Student: The target is DNA-binding protein HU-1 from Halalkalibacterium halodurans: MNKTELIHQVAERTQMSKKDAGEVVNTVFDVIAESLAQGDSVQLIGFGNFEVRERAARKGRNPQTGEEIDIAATKTPAFKAGKQLKDAVK

The starting nanobody is: EVQLVESGGGLVQPGRSLTLSCAASGFIDFGFLMGWYRQAPGKQRELVAAIINRVTIYADSVKGRFTISRDNAKNSIYLQMNSLRPEDTALYYCAAFNFLTISGKSYWGQGTQVTVSS

This is the structural model for those sequences.
Amino acid sequence: MNKTELIHQVAERTQMSKKDAGEVVNTVFDVIAESLAQGDSVQLIGFGNFEVRERAARKGRNPQTGEEIDIAATKTPAFKAGKQLKDAVK
Amino acid sequence: EVQLVESGGGLVQPGRSLTLSCAASGFIDFGFLMGWYRQAPGKQRELVAAIINRVTIYADSVKGRFTISRDNAKNSIYLQMNSLRPEDTALYYCAAFNFLTISGKSYWGQGTQVTVSS
């Protein structure tokens, strides 16, 4: 299923035009992206949680030289499926 | 479960205003698309206005006259209907869609009648 087909399904279920359903679908993804960019999570009850996972800056060692190095903090978007979604794929 | 209860319908003269209210019971978060639909006798049900987060959508026939709003604290949406015309006569339904759940379940109220007659 691609984005066009997703928009079509939303249009049918909500009884609106494909143009308006496209605006709805785009809004959902834009809001999720904007929230994650600000460091906030998005919790969707009955589906899952969109979140930013962060690994703090830390000390490590160069495996070739043994020297201590600084490992920068990292951020990545992630999705944590809720129970209802996990059960649906069993 | 979500239940939707509409209110505010009635008989009004053309050019007058009405405000429709829809109170939701159960959990409605910002991910729900909520809206007003209407069905006139002998016609298919059509979208009037919808809201998701802060984005609003209006049917062309009501732009500039109707305003949808959402009060998350009261778990409610409203439809301010100004400059009412006879063609606005219909049964108005509140609806909520959570297409990000497994069931994809839609919720509909019982409808409130709006009649615009001279």
């Amino acid at each position: 299923m691609n984005k066009t087909e997703l928009i079509h399904q939303v249009a049918e279920r909500t009884q609106m035009s494909k143009k308006d359903a496209g605006e709805v679908v785009n809004t959902v993804f834009d809001v999720i992206a904007e929230s994650l960019a600000q460091g906030d999570s998005v919790q969707l009850i009955g589906f899952g949680n969109f979140e930013v996972r962060e690994r703090a800056a830390r000390k490590g060692r160069n495996p070739q030289t043994g020297e201590e190095i600084d490992i920068a903090a990292t951020k990545t978007p992630a999705f944590k499926a809720g129970k209802q979604l996990k059960d649906a794929v069993k | 479960e979500v239940q939707l209860v509409e209110s505010g319908g009635g008989l009004v003269q053309p050019g007058r205003s009405l405000t429709l209210s829809c109170a939701a019971s159960g959990f409605i978060d910002f991910g729900f698309l909520m809206g007003w639909y209407r069905q006139a006798p002998g016609k298919q049900r059509e979208l009037v206005a919808a809201i998701i987060n802060r984005v609003t959508i209006y049917a062309d026939s009501v732009k500039g006259r109707f305003t949808i709003s959402r009060d998350n604290a009261k778990n409610s949406i409203y439809l301010q209907m100004n400059s009412l015309r006879p063609e606005d006569t219909a049964l108005y339904y509140c609806a909520a869609f959570n297409f990000l759940t497994i069931s994809g379940k839609s919720y509909w109220g019982q409808g409130t009648q709006v009649t615009v007659s001279s």

Tutor: All structures and binding outcomes here are computational predictions, and none comes from an assay.

Student: Numbering each chain sequentially, what do binder mutations D29G and F97L do?

Tutor: D29 in CDR1 grazes target Q43, L44 and I45, while F97 in CDR3 rests on target R13 and T14. The variant ranks worse, so the start remains the working design. No reliable pose emerges. A looser loop or the lost ring could be responsible.

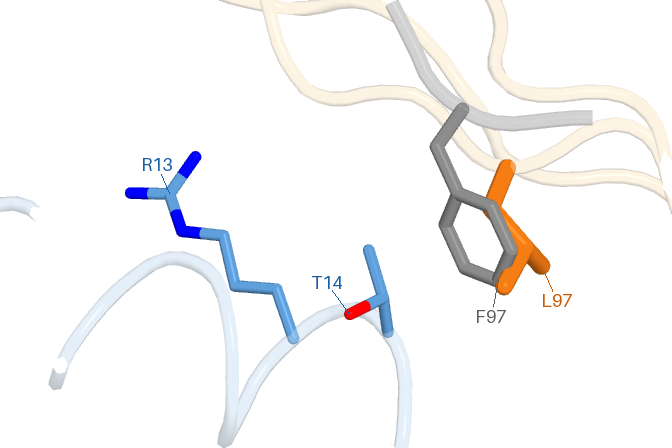
F97L is shown with the old side chain gray, the new one orange, and target R13 and T14 blue. The close-ups each come from a single predicted structure, whose polar contacts are dashed; the text goes by what most predictions agree on, which may be fewer bonds.

Student: What about G31L in CDR1, where glycine has no steady contact?

Tutor: The modelled interface improves greatly, and G31L joins the working design. Leucine reaches target V31, probably burying hydrophobic helix surface that glycine leaves uncovered.

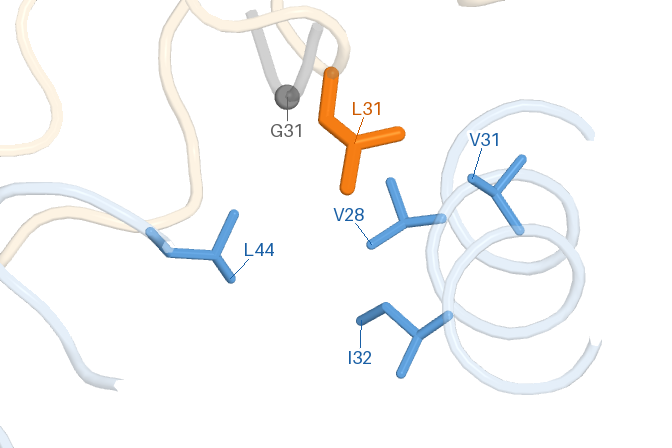
G31L is shown with target V28, V31, I32 and L44.

Student: And T56Q with F97E?

Tutor: T56 in CDR2 brushes target E23, and F97 lies against target T14. This ranks far lower. Q56 makes no steady contact, while E97 trades T14 for a salt bridge to target R13. An exposed charge pair may be a poor substitute for aromatic packing.

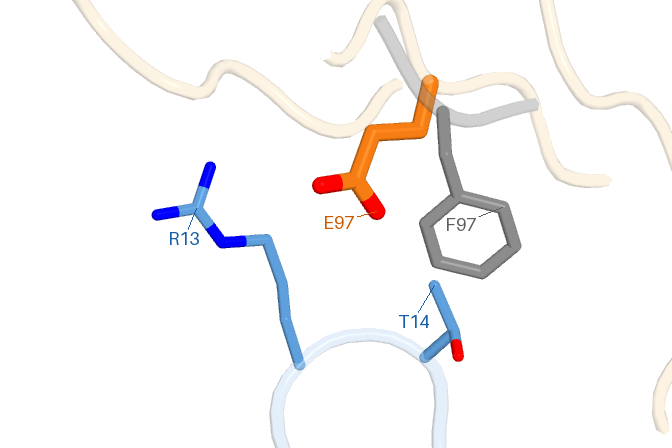
F97E appears beside target R13 and T14.

Student: Suppose F27Y, F97V, F99L and L100V come together?

Tutor: On the target, F27 meets I45, F97 meets T14, F99 covers V10, T14 and V24, and L100 meets L44. The predicted effect is negative. Y27 and V100 keep their partners, but V97 loses contact, L99 only skims the surface, and binder L33 and I52 lose some packing. The smaller CDR3 side chains probably fill the site less well together.

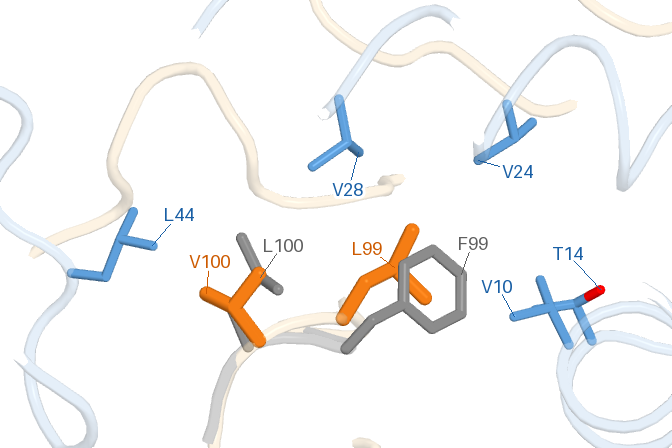
F99L and L100V are drawn with target V10, T14, V24, V28 and L44.

Student: How do F27L and N53M fare?

Tutor: F27 touches target I45, and N53 in CDR2 touches target V31. The pair ranks lower. M53 reaches target V28 and V31, and binder R54 gains a salt bridge to target E34. However, L27 loses I45 and binder L31 shifts from target V31 to L44, which may outweigh the gains.

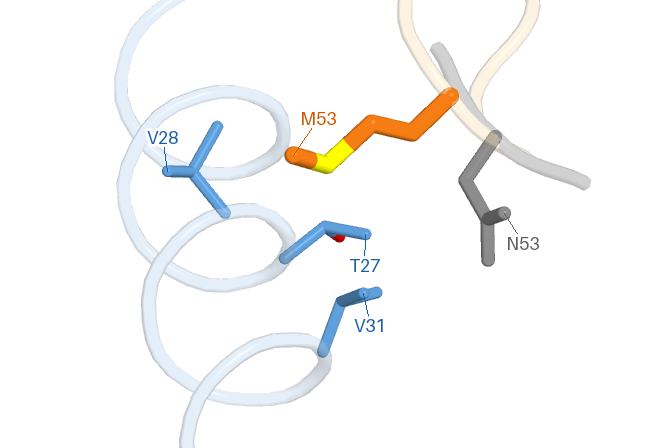
N53M is shown near target T27, V28 and V31.

Student: What happens with I57G and L100K?

Tutor: I57 in CDR2 sits against target D20, and L100 against target L44. The combination is predicted to be strongly deleterious, with no dependable pose. Glycine removes a side chain and lysine brings charge to a hydrophobic patch, so either could hurt.

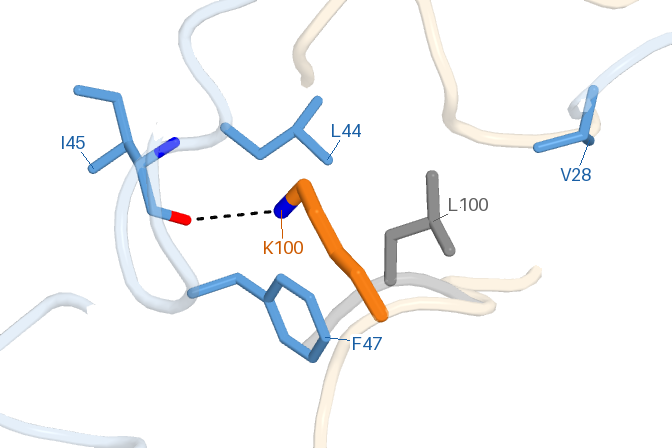
L100K appears with target V28, L44, I45 and F47.

Student: And F30R, L31N, F97W and L100D?

Tutor: The original residues contact target V42, V31, T14 and L44, respectively. This variant ranks far worse and cannot be placed with confidence. Making three hydrophobic residues polar or charged plausibly disrupts the nonpolar interface, though the bulkier tryptophan may contribute.

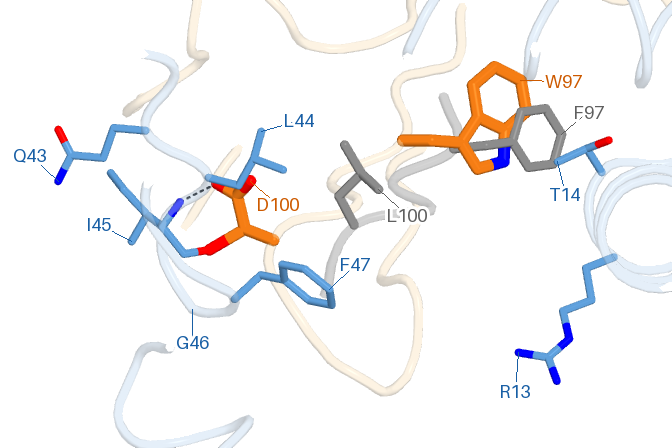
L100D and F97W are shown with target R13, T14 and Q43 through F47.

Student: What does T101S do alone?

Tutor: T101 in CDR3 lightly touches target I45 and G46. The mutation is predicted to be neutral and is not kept. Serine has no steady contact, while binder L100 picks up target F47. The threonine methyl seems to matter little.

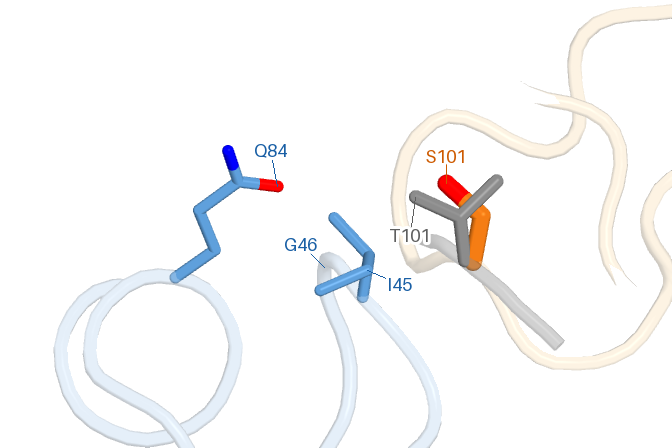
T101S is drawn beside target I45, G46 and Q84.

Student: And L33Y?

Tutor: L33 in CDR1 nestles against target T14 and V24. The predicted effect is strongly negative, and no convincing pose forms. The space probably suits a compact hydrophobic residue and cannot take a longer ring with a hydroxyl.

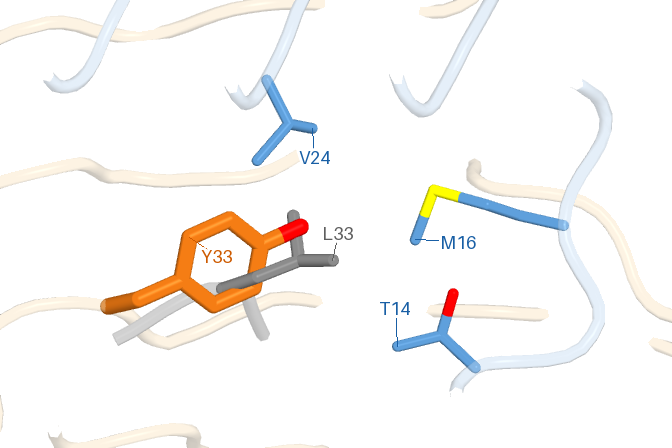
L33Y appears with target T14, M16 and V24.

Student: What about T56R with I57H?

Tutor: T56 grazes target E23, and I57 leans on target D20. The modelled interface deteriorates sharply. H57 hydrogen-bonds to both acids, but R56 has no steady partner, and binder L31 and L33 lose target V31 and T14, respectively. The new polar bonds may come at the cost of packing elsewhere.

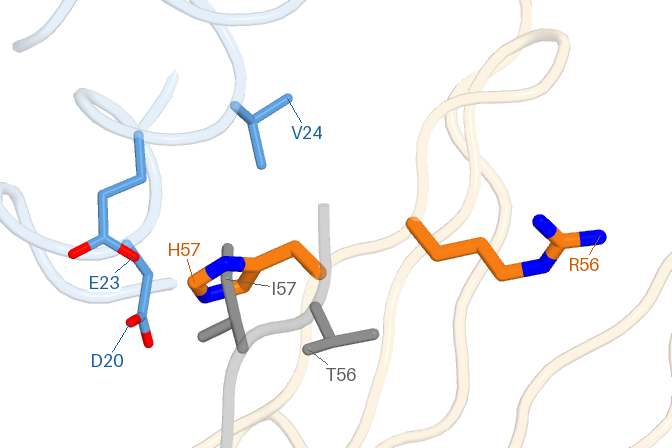
I57H and T56R are shown with target D20, E23 and V24.

Student: How does V55Q compare?

Tutor: V55 in CDR2 rests on target E23 and T27. The variant ranks about the same, leaving the working design unchanged. Glutamine replaces that packing with a hydrogen bond to E23, apparently an even trade.

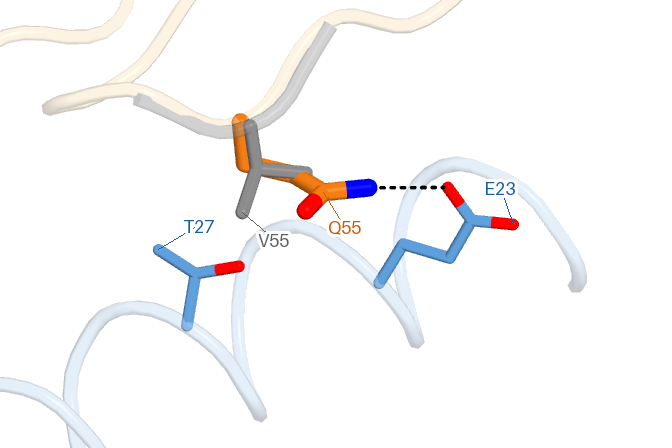
V55Q is drawn near target E23 and T27.

Student: And F97R, where the ring covers target T14?

Tutor: It ranks far lower. Arginine lies against target R13, bringing like charges together, and several hydrophobic contacts rearrange. Repulsion may contribute, but the variant with glutamate here also ranks far lower, so losing the ring is a likelier common cause.

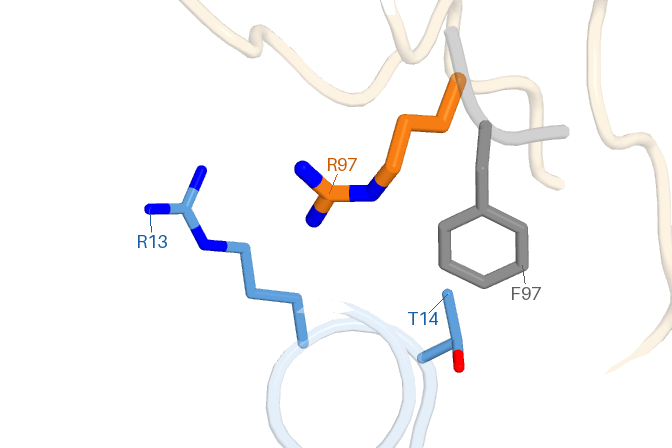
F97R appears next to target R13 and T14.

Student: What if F97L accompanies L100Q?

Tutor: F97 contacts target T14, and L100 contacts target L44. Together the mutations are predicted to be highly deleterious. L97 retains T14, but Q100 loses L44 and only brushes target F47. A polar amide probably suits that patch poorly, although its effect is not isolated.

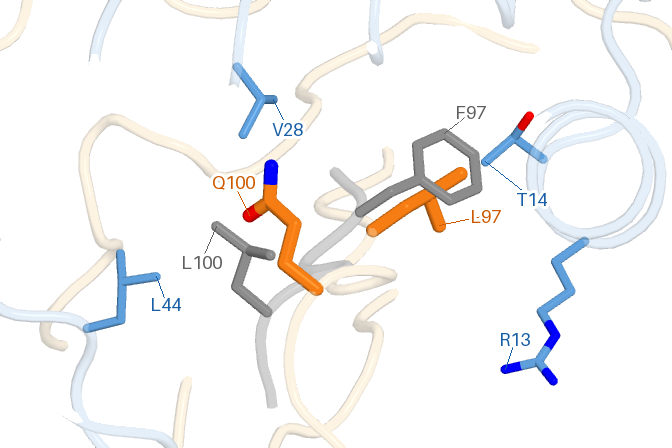
L100Q and F97L are shown with target R13, T14, V28 and L44.

Student: What about two tyrosines, D29Y and I57Y?

Tutor: D29 skims target Q43 through I45, and I57 meets target D20. The variant ranks much worse. Y29 contacts target L44 and hydrogen-bonds to the I45 backbone, while Y57 spreads over target M16, D20, E23 and V24. Binder N53 and V55 lose helix contacts, suggesting that the added bulk displaces CDR2.

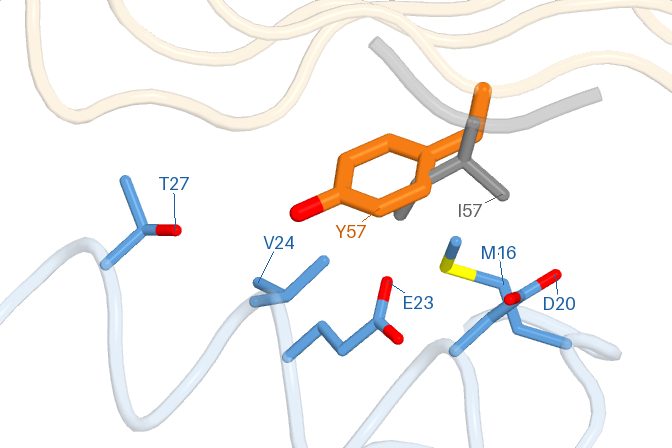
I57Y is drawn with target M16, D20, E23, V24 and T27.

Student: And F27L, L33N, N53Y and V55N?

Tutor: On the target, F27 touches I45, L33 touches T14 and V24, N53 touches V31, and V55 touches E23 and T27. The predicted effect is very negative. With no trustworthy pose, contacts cannot explain it, though losing hydrophobic L33 is one candidate.

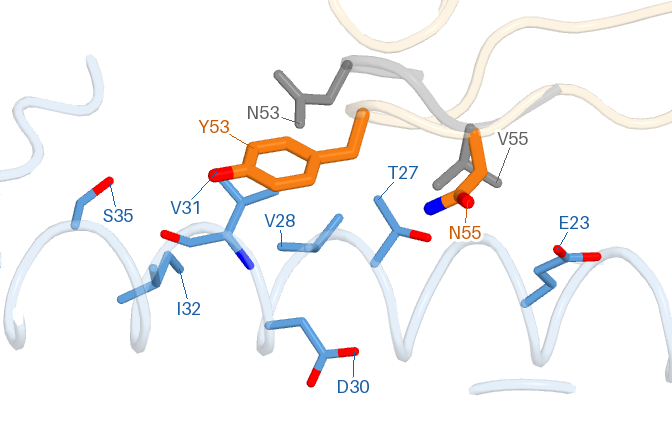
V55N and N53Y are overlaid on the working design's pose near target E23, T27, V28 and V31.

Student: How do I57V and F99L do?

Tutor: I57 lies on target D20, and F99 on target V10, T14 and V24. The ranking hardly moves, and the pair is not kept. V57 touches target D20 and E23, L99 makes only glancing contacts, and binder L31 gains target V28. Modest trimming that preserves hydrophobic character seems tolerable here.

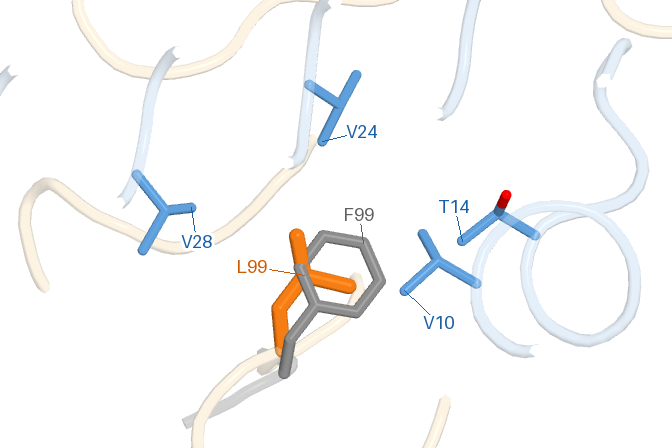
F99L appears with target V10, T14, V24 and V28.

Student: What about I52W with F97M?

Tutor: I52 in CDR2 meets target T27, and F97 meets target T14. The modelled interface deteriorates greatly. M97 keeps T14 and W52 spans target V24, T27 and V28, but binder L33 loses target V24, and binder L31 and N53 lose target V31. Tryptophan may crowd out its neighbours, and losing the F97 ring may add to the cost.

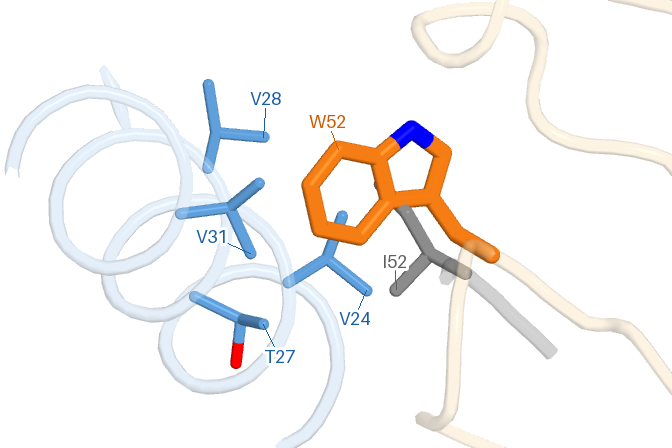
I52W is shown against target V24, T27, V28 and V31.

Student: And V55K with I102V?

Tutor: V55 touches target E23 and T27, while I102 in CDR3 touches target Q84, L85 and A88. The pair is predicted to be beneficial, and both enter the working design. K55 keeps its packing and adds a salt bridge to E23. V102 gives up A88 but forms a backbone-to-backbone hydrogen bond with target G46, whose backbone also bonds to binder T101. Lysine offers both a nonpolar stem and a charge, and valine may let the loop settle closer, so either could explain the gain.

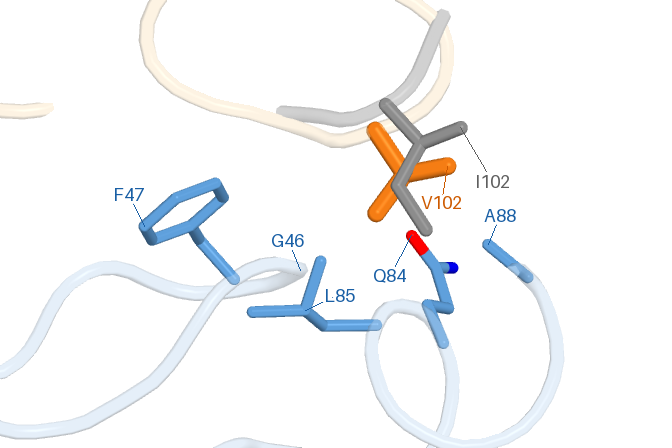
I102V is drawn with target G46, F47, Q84, L85 and A88.

Student: What do I52L, F99L, T101S and S103G do together?

Tutor: I52 now contacts target V24 and T27, F99 contacts target V10 and V24, T101 bonds to target G46, and S103 has no steady partner. This ranks higher, and all four are carried forward. L52 keeps the same partners, L99 moves to target T14, and S101 hydrogen-bonds to the target I45 backbone while still touching G46. G103 stays free of steady contacts. CDR3 may fit more comfortably, but no single mutation can take the credit.

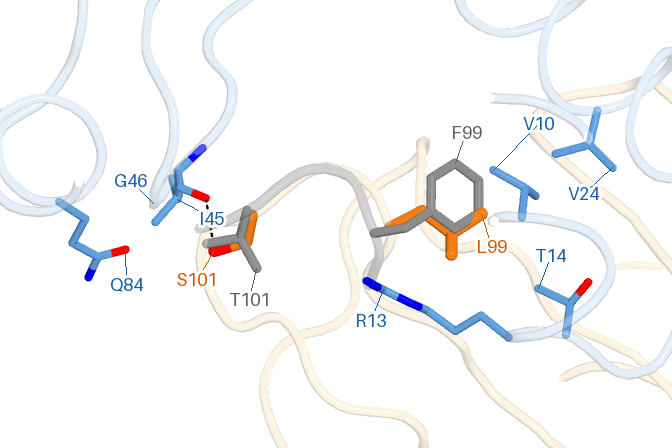
T101S and F99L appear with target V10, T14, V24, I45 and G46.

Student: Which design ranks best overall?

Tutor: The one carrying G31L, I52L, V55K, F99L, T101S, I102V and S103G, which ranks far better than the start: EVQLVESGGGLVQPGRSLTLSCAASGFIDFLFLMGWYRQAPGKQRELVAAILNRKTIYADSVKGRFTISRDNAKNSIYLQMNSLRPEDTALYYCAAFNLLSVGGKSYWGQGTQVTVSS

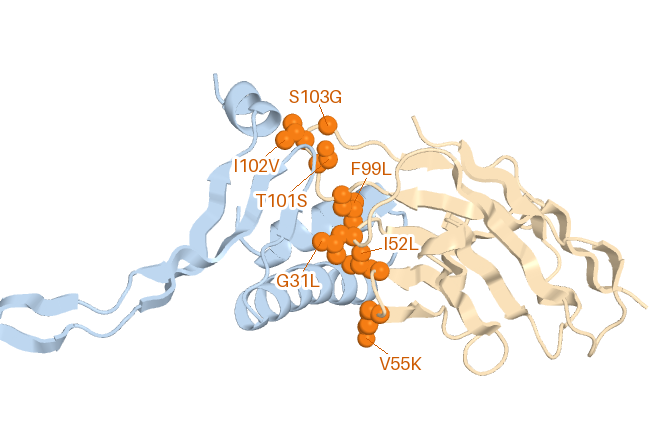
The final complex shows the target in pale blue and the binder in pale orange, with side chains that differ from the start as orange spheres.

Student: So what does this target want from a binder?

Tutor: The predictions favor moderately sized hydrophobic side chains along the target's helical face at T14, V24, V28 and V31, and over its L44 and I45. On the binder, that means leucine at 33 and 100, leucine or isoleucine at 52, and phenylalanine at 27 and 97. Leucine at 31 gives the clearest single gain, although its contact with target V31 does not persist in the final model. Framework Y37, R45, L47 and W108 cover target T14 through M16, but no variant tests them.

Polar contacts are favored where packing survives alongside them, as with binder K55 at target E23, and small residues at binder 101 and 102 along the backbone of target I45 and G46.

The predictions argue against replacing binder F97, putting polar or charged residues at 100, and placing bulky rings at 33, 52 or 57, though much of that evidence comes from combined mutations. Here, new contacts tend not to pay when they displace existing packing.